Designing a minibinder against a phage head-tail adapter protein

This site on a phage head-tail adapter protein poses a problem of mixed chemistry. Its strands and loops are rich in lysine and arginine, which carry a positive charge at the end of a long, largely nonpolar stem. A binder can meet such a residue by pairing with its charge, lying against its stem or hydrogen bonding to its backbone, and each option calls for different chemistry. All structures and outcomes here are computed, so every shift in binding is a prediction rather than a measurement.

The target sequence: MIKGKSIKKAKTGNGELKTAIKFFTSTTDDSLDGRDTKLDLVYKTRGEVYNPSSKDIEIANMRKVEAKMTLKIRDPLNQYHPSNSDFVEIIDSRIKGKLGIIDVRPDFNDRKFLIIVAGG

The starting minibinder, 88 residues long: DDEYRVELYYNSSDGGPAYLTAYFIFEDGKLDEVDITTNTDDAFYAMANALAKQGIDFDYEMDDENDIYDLYVEIDGRQILITFFILN

Backbone model:
Amino acid sequence: MIKGKSIKKAKTGNGELKTAIKFFTSTTDDSLDGRDTKLDLVYKTRGEVYNPSSKDIEIANMRKVEAKMTLKIRDPLNQYHPSNSDFVEIIDSRIKGKLGIIDVRPDFNDRKFLIIVAGG
Amino acid sequence: DDEYRVELYYNSSDGGPAYLTAYFIFEDGKLDEVDITTNTDDAFYAMANALAKQGIDFDYEMDDENDIYDLYVEIDGRQILITFFILN
């Protein structure tokens, strides 16, 4: 039996501050009671969270949405293929709600990572 | 900074099907992190119990709200983070 411990939020060091991120796909509920979009949790990981770049903001503006955060995650490979129709939840006390994925691209400086622009 | 992926399929302690995908993440040729995606918490408890039984120092955190469990394992003076992302 394992005794519980208080949750630690971070440790110091290079690349050791990582934020938990949940990914959701949308489906349309066809029932009379549920005509709203339904979100299904399909993937979880940790990643780095940044302010959007000027390029990220420009991409979001062309799609008439606001870029709120840019995420860097390890490439999920076969586990999950992020798309522009998906949503994210950043597990951080200062970031509330689910954000739409605006753009997904590889990190061309390090192809093991994906860059995800999120907002709404 | 190389990664290796392992997938396992097995029967859970409750007899239902279980899966586990593990990413082994290396820094400077040494294991640094393991990211585990699984559909049950069986692997977390099994690993923690095995560590305790072998007398290996570790700490753990359980985020039951988000179903993300961590083991902080010390091997050869280095800390390895093992994270279990539980998707039911």

In the starting model, the binder's fifth and sixth strands lie against the target strand running from L41 to R46. Its helix and fourth strand meet the target's N-terminal segment around I2, while its first three strands face target R74 to Q79. Each variant is made from, and compared with, the best design so far, called the parent.

M62Y, in the binder's fourth strand, is predicted to diminish binding. The methionine has no consistent contact with the target, and the tyrosine variant cannot be placed reliably, so contacts do not explain the loss.

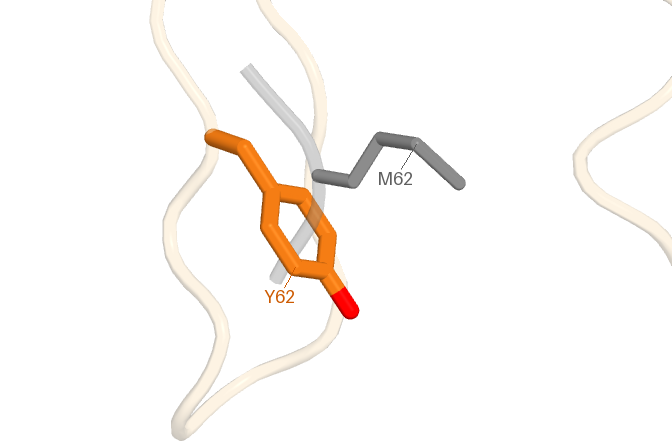
M62Y is shown with the old side chain in gray and the new one in orange; target residues are blue in these close-ups, though none is near enough to appear here. Only one of the repeated predictions is pictured each time, with dashes for its possible hydrogen bonds; the discussion ignores those that don't recur across predictions.

F85W, in the sixth strand, brings a large predicted loss. The parent's phenylalanine rests against target K44, T45 and R46, where a flat ring can cover backbone and side-chain stems. With tryptophan, no dependable binding arrangement emerges. Both residues are aromatic, which suggests that the larger ring system does not fit.

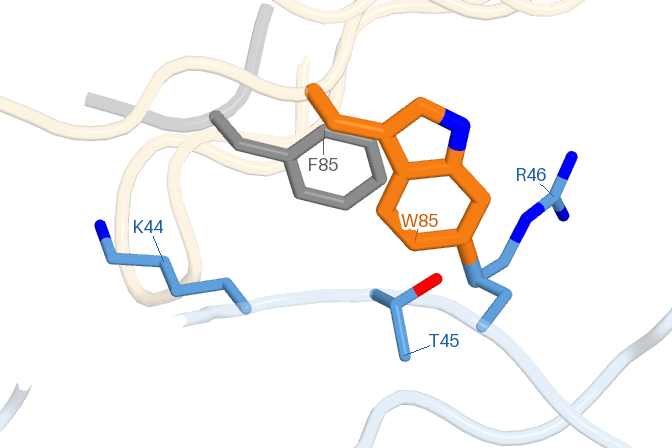
F85W is shown beside target K44, T45 and R46.

The double change Y60S/F85D is expected to give a much weaker binder. It removes the fourth-strand ring that touches target I2 and G4 along with the ring over target K44 to R46, and the position of the binder becomes uncertain. This variant alone cannot apportion the loss between the changes.

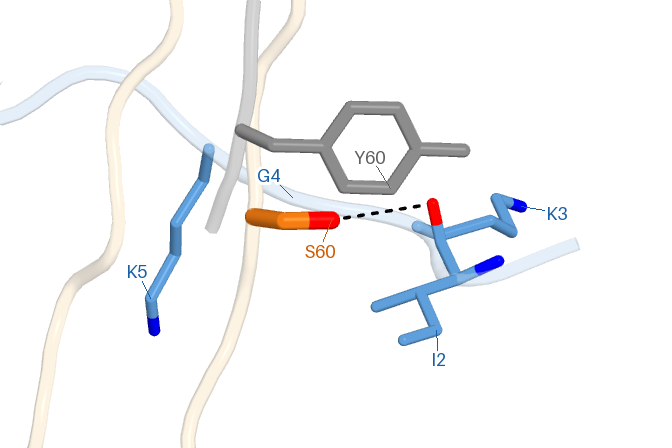
The Y60S change appears with target I2, K3, G4 and K5.

T21I/E61L yields a predicted gain. In the second strand, isoleucine leans on target Q79 just as threonine does. In the fourth, glutamate touches target K8, whereas leucine reaches across I7, K8 and K9. Binder Y72 also picks up target I7, and binder L81 meets target R46. An acid might seem the natural partner for lysines, but leucine may do better by lying along their stems and the neighbouring isoleucine. Neither change is tested alone, so the credit belongs to the pair. This variant becomes the parent.

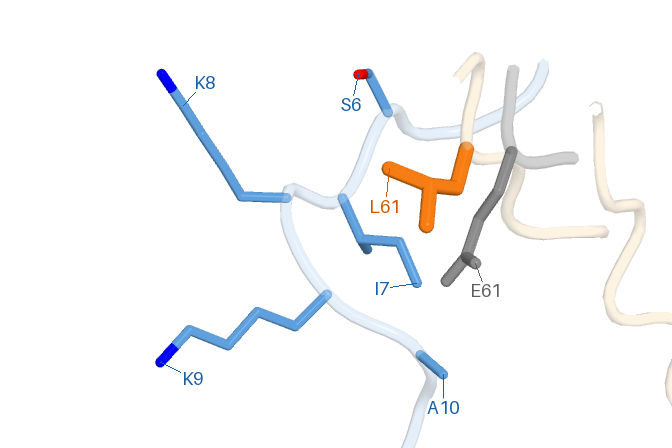
The E61L change is drawn with the target segment from S6 to A10.

F85D on its own is predicted to diminish binding sharply. The ring over target K44, T45 and R46 is gone, and the complex cannot be modelled with confidence. Although aspartate complements the nearby charges, it is probably too short and polar to replace a broad nonpolar face.

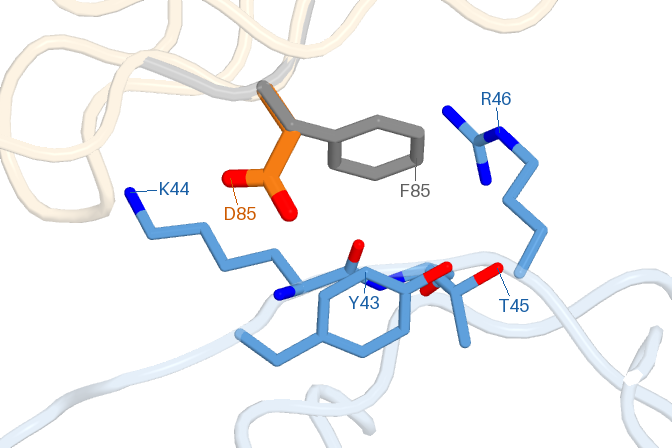
The F85D variant is overlaid on the parent's pose, next to target Y43 to R46.

With F85Q, the predicted loss is also large. Glutamine touches target Y43 and K44 but gives up T45 and R46. Binder D67 trades its backbone hydrogen bond to target K44 for a salt bridge, and binder E3 loses its salt bridge to target R74. Even a neutral polar residue seems a poor substitute for the ring, with effects that spread well beyond its own position.

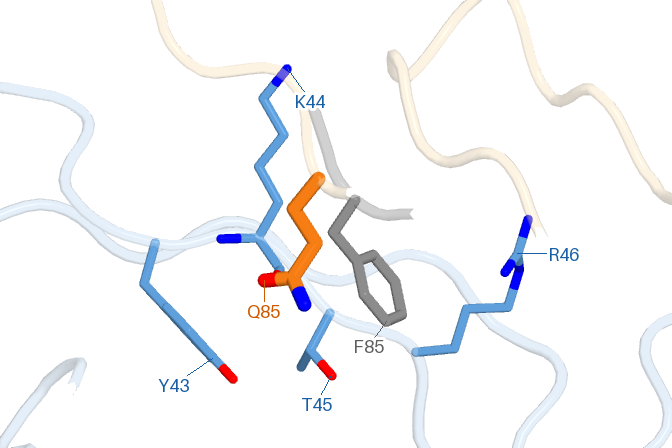
Target Y43, K44, T45 and R46 are drawn alongside F85Q.

E3Y/F85Q is likewise expected to bind far more weakly. In the parent, E3 on the first strand lies against target R74 and K112 and pairs with the arginine's charge, which neutral tyrosine cannot do. The variant has no trustworthy placement, and because F85Q is so costly alone, it says little about position 3.

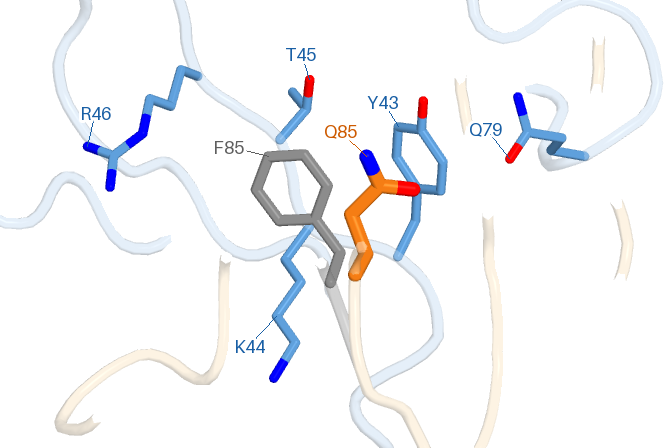
The F85Q change in the double variant is seen with target Y43 to R46 and Q79.

Y60L produces a predicted loss. In this parent, the tyrosine spreads over target I2, G4, K5 and S6, while its backbone hydrogen bonds to the backbone of K5 and I7. Leucine touches only I7. The binder shifts, and its helix lets go, with F44 and Y45 leaving target I2 and A52 leaving target K3. The tyrosine ring may help hold the target's N-terminal segment where both strand and helix can reach it.

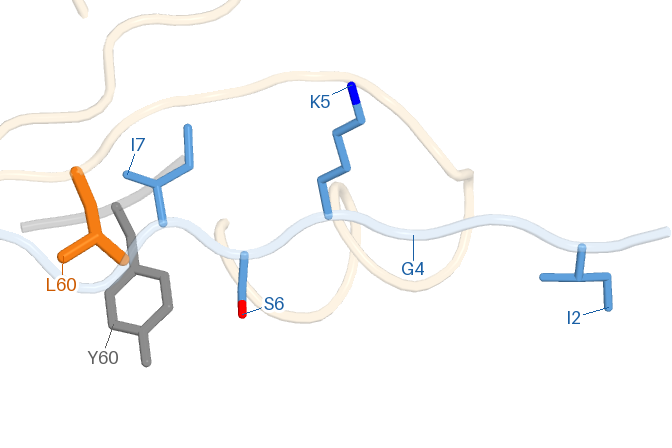
Y60L is shown with target I2 and G4 to I7.

M62G is predicted to diminish binding. The methionine only grazes target I2, and glycine makes no lasting contact, yet binder F58 loses target I2 and G4, and binder A52 loses target K3. Glycine makes a strand more flexible, so one reading is that methionine supports the local structure on which these neighbours depend.

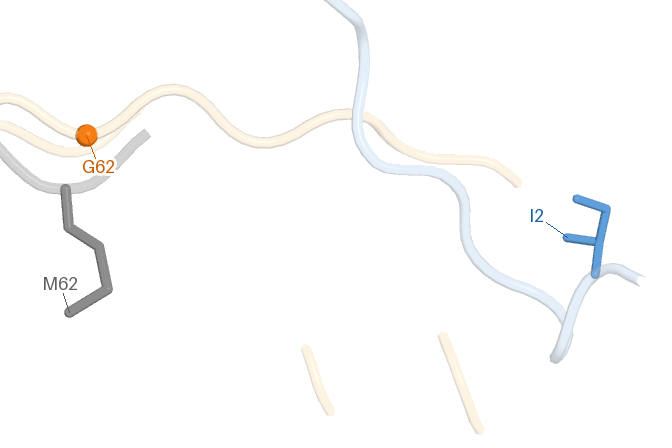
This view of M62G includes target I2.

D59P, also in the fourth strand, is expected to make a weaker binder. Aspartate lies against target K5 and I7 and forms a salt bridge with K11, none of which proline keeps. Next door, binder F58 loses its backbone hydrogen bond with target K5. Proline lacks an amide hydrogen and restricts the backbone, so it plausibly disturbs strand pairing as well as removing the charge.

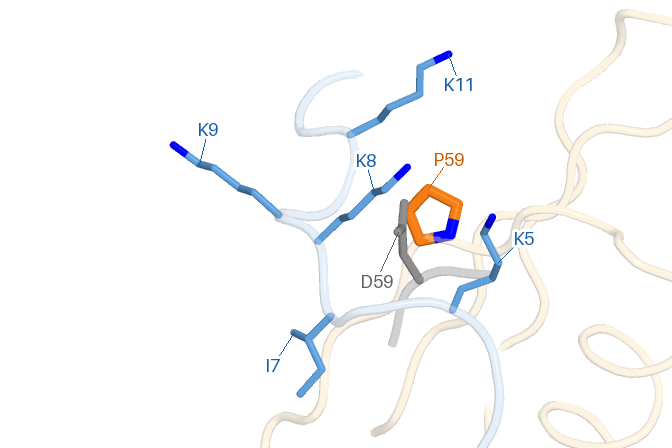
D59P appears with target K5, I7, K8, K9 and K11.

For I68L, in the fifth strand, the result is a predicted loss. Isoleucine sits against target K44, while leucine only brushes A20, K44 and I91. The two are isomers, which points to shape as the cause. Isoleucine branches next to the backbone, a geometry that suits strands and may put its bulk closer to the lysine.

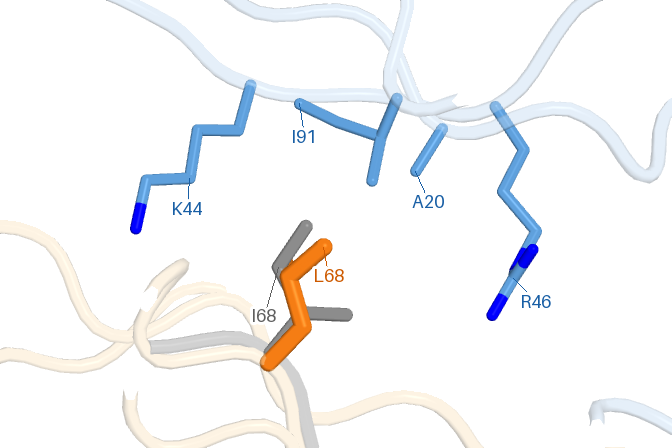
I68L is drawn with target A20, K44, R46 and I91.

F85P is predicted to diminish binding, though less severely than the other replacements at this position. Proline keeps contact with target K44 but not T45 or R46. The binder moves, so that its I21 and I25 leave target Q79 and R74, while its D35 gains a salt bridge to R74. That rearrangement may partly offset the missing aromatic ring, but the contacts do not settle the matter.

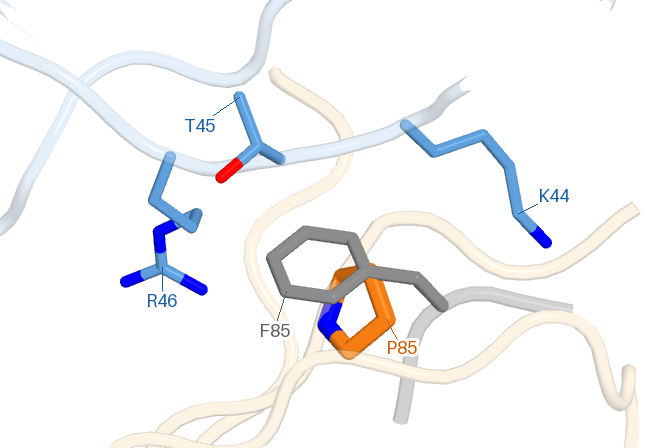
The close-up of F85P includes target K44, T45 and R46.

N66F, in the loop before the fifth strand, carries a large predicted loss. Asparagine hydrogen bonds to target K22 and nestles against K22 and I91. Phenylalanine retains I91 and the backbone hydrogen bond to target K44 but loses K22 entirely, and binder I68 and L81 come away from target K44 and R46. A small amide able to accept a hydrogen bond from lysine appears to be worth more here than added nonpolar surface.

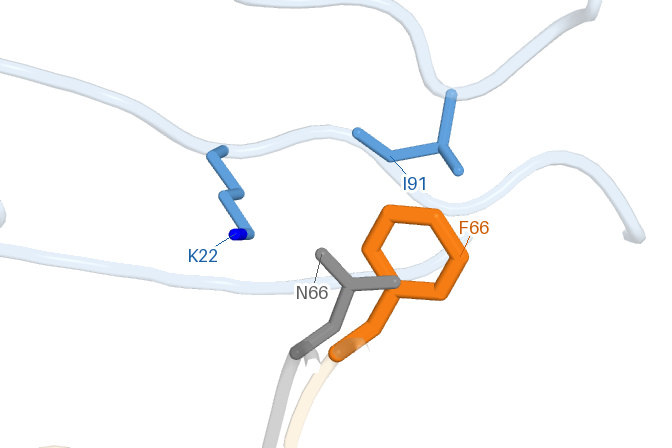
N66F is shown near target K22 and I91.

I25N, in the second strand, leaves predicted binding essentially unchanged. Isoleucine rests against target R74, and asparagine hydrogen bonds to it instead. Arginine offers both a stem and a polar head, and the two ways of engaging it seem about equal at this position. The parent keeps its isoleucine.

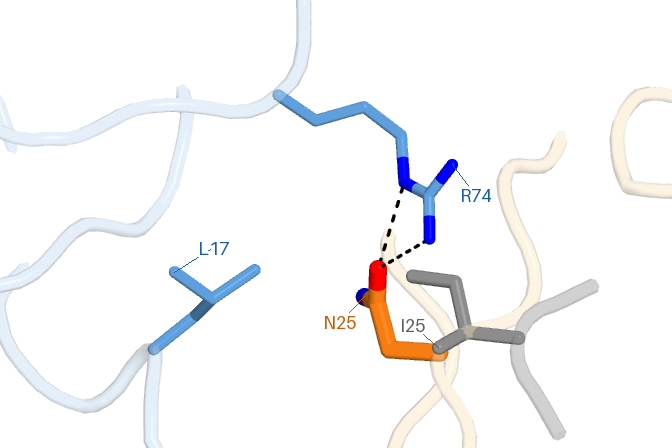
Target L17 and R74 appear beside I25N.

M62Y, now made in the T21I/E61L parent, is expected to give a much weaker binder. Methionine's faint touch on target I2 disappears, tyrosine finds no steady partner, and binder I68 loses target K44. So small a direct contact hardly explains so large an effect. Since glycine also fares poorly, an indirect role for methionine in the binder's own structure is plausible.

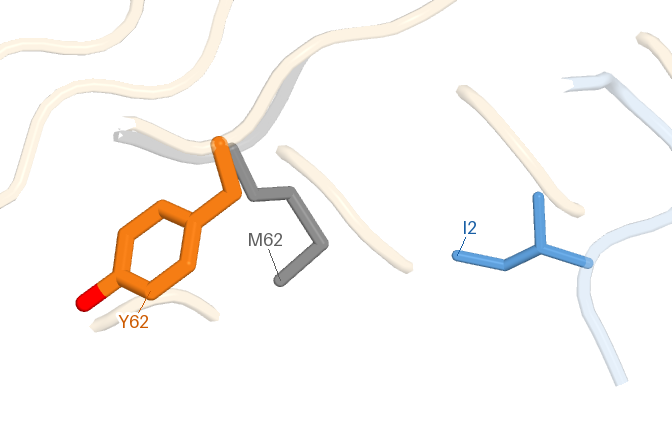
M62Y is seen here with target I2.

R5M, in the first strand, is predicted to boost binding. Arginine only skims target Q79, whereas methionine settles against it. Nearby, binder Y23 gains contact with target L77 and binder T37 hydrogen bonds to target Q79, although binder D1 and L81 lose their contacts with target K112 and R46. A flexible, uncharged side chain probably fits this loop better, and shedding a positive charge may help against so basic a target. The change is carried forward into the new parent.

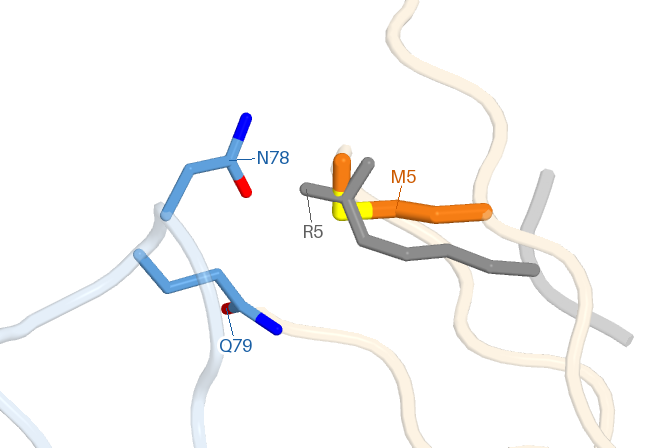
R5M is drawn next to target N78 and Q79.

Y23R, in the second strand, gives a predicted gain. Tyrosine touches target L77, while arginine runs alongside target R74 and hydrogen bonds to the backbone of D75. Putting one arginine beside another looks unfavorable by charge alone, but their flat ends can stack, and the long side chain can reach a backbone carbonyl. That local fit presumably outweighs the repulsion. This variant becomes the parent.

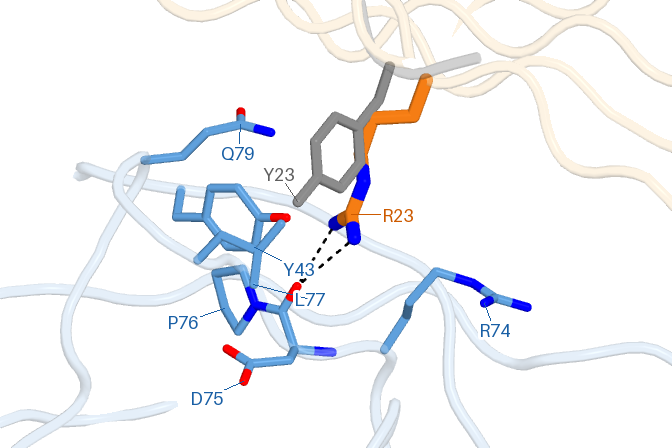
Y23R is shown with target Y43, R74 to L77, and Q79.

I68V is expected to be a weaker binder. Isoleucine's contact with target K44 gives way to glancing touches on A20, K44 and R46. Valine keeps the branch near the backbone but is a carbon shorter, so this result and the leucine result together suggest that the position needs both isoleucine's shape and its reach.

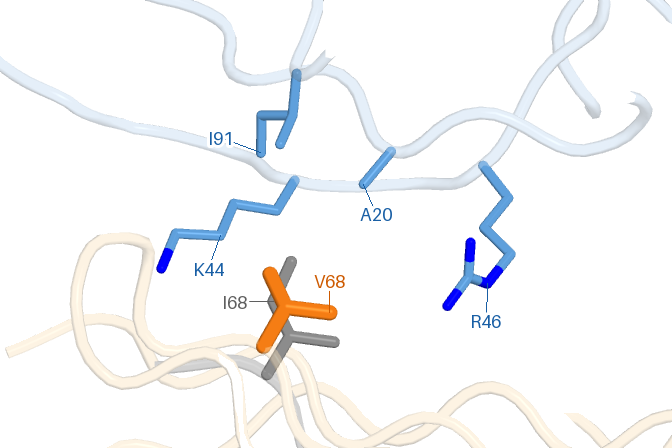
This view of I68V includes target A20, K44, R46 and I91.

The best design overall is T21I/E61L/R5M/Y23R, with a large predicted gain over the start and a confidently modelled interface.

Its sequence: DDEYMVELYYNSSDGGPAYLIARFIFEDGKLDEVDITTNTDDAFYAMANALAKQGIDFDYLMDDENDIYDLYVEIDGRQILITFFILN

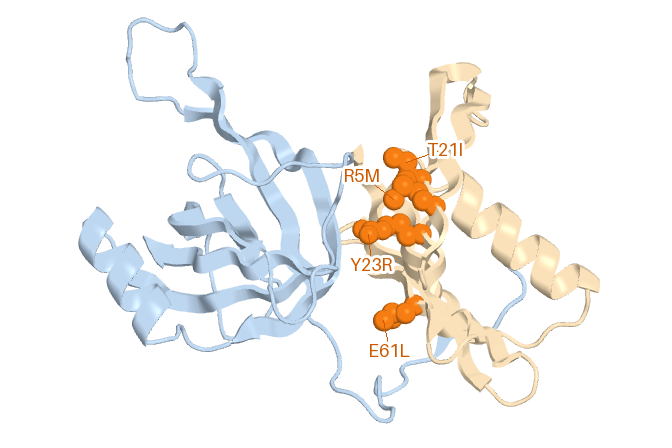
The whole final complex is shown with the target in pale blue, the binder in pale orange and the side chains that differ from the start as orange spheres.

The predictions favor a binder that fits closely along the target strand from L41 to R46. Binder position 85 is best served by phenylalanine, 68 by isoleucine, and 66 by asparagine, which hydrogen bonds to target K22. Around them, binder D67 and I86 make backbone hydrogen bonds to target K44, D70 and T83 engage target R46, and L87 covers target L41 to K44, although no variant tests these supporting residues.

Along the target's N-terminal segment, the predictions favor tyrosine at binder position 60, aspartate at 59 and methionine at 62, with leucine at 61 supported only in combination with isoleucine at 21. Facing target R74 to Q79, they favor arginine at 23 to reach the backbone and methionine over arginine at 5, though M5 is not among the steady contacts in the final model. Position 25 accepts either isoleucine or asparagine.

The changes to avoid are a larger ring, a polar residue or proline at binder position 85, a smaller side chain at 60, proline at 59, glycine or tyrosine at 62, a bulky nonpolar ring at 66, and even close relatives of isoleucine at 68. For all the target's positive charge, predicted binding appears to follow shape and well-placed hydrogen bonds more closely than the binder's net charge.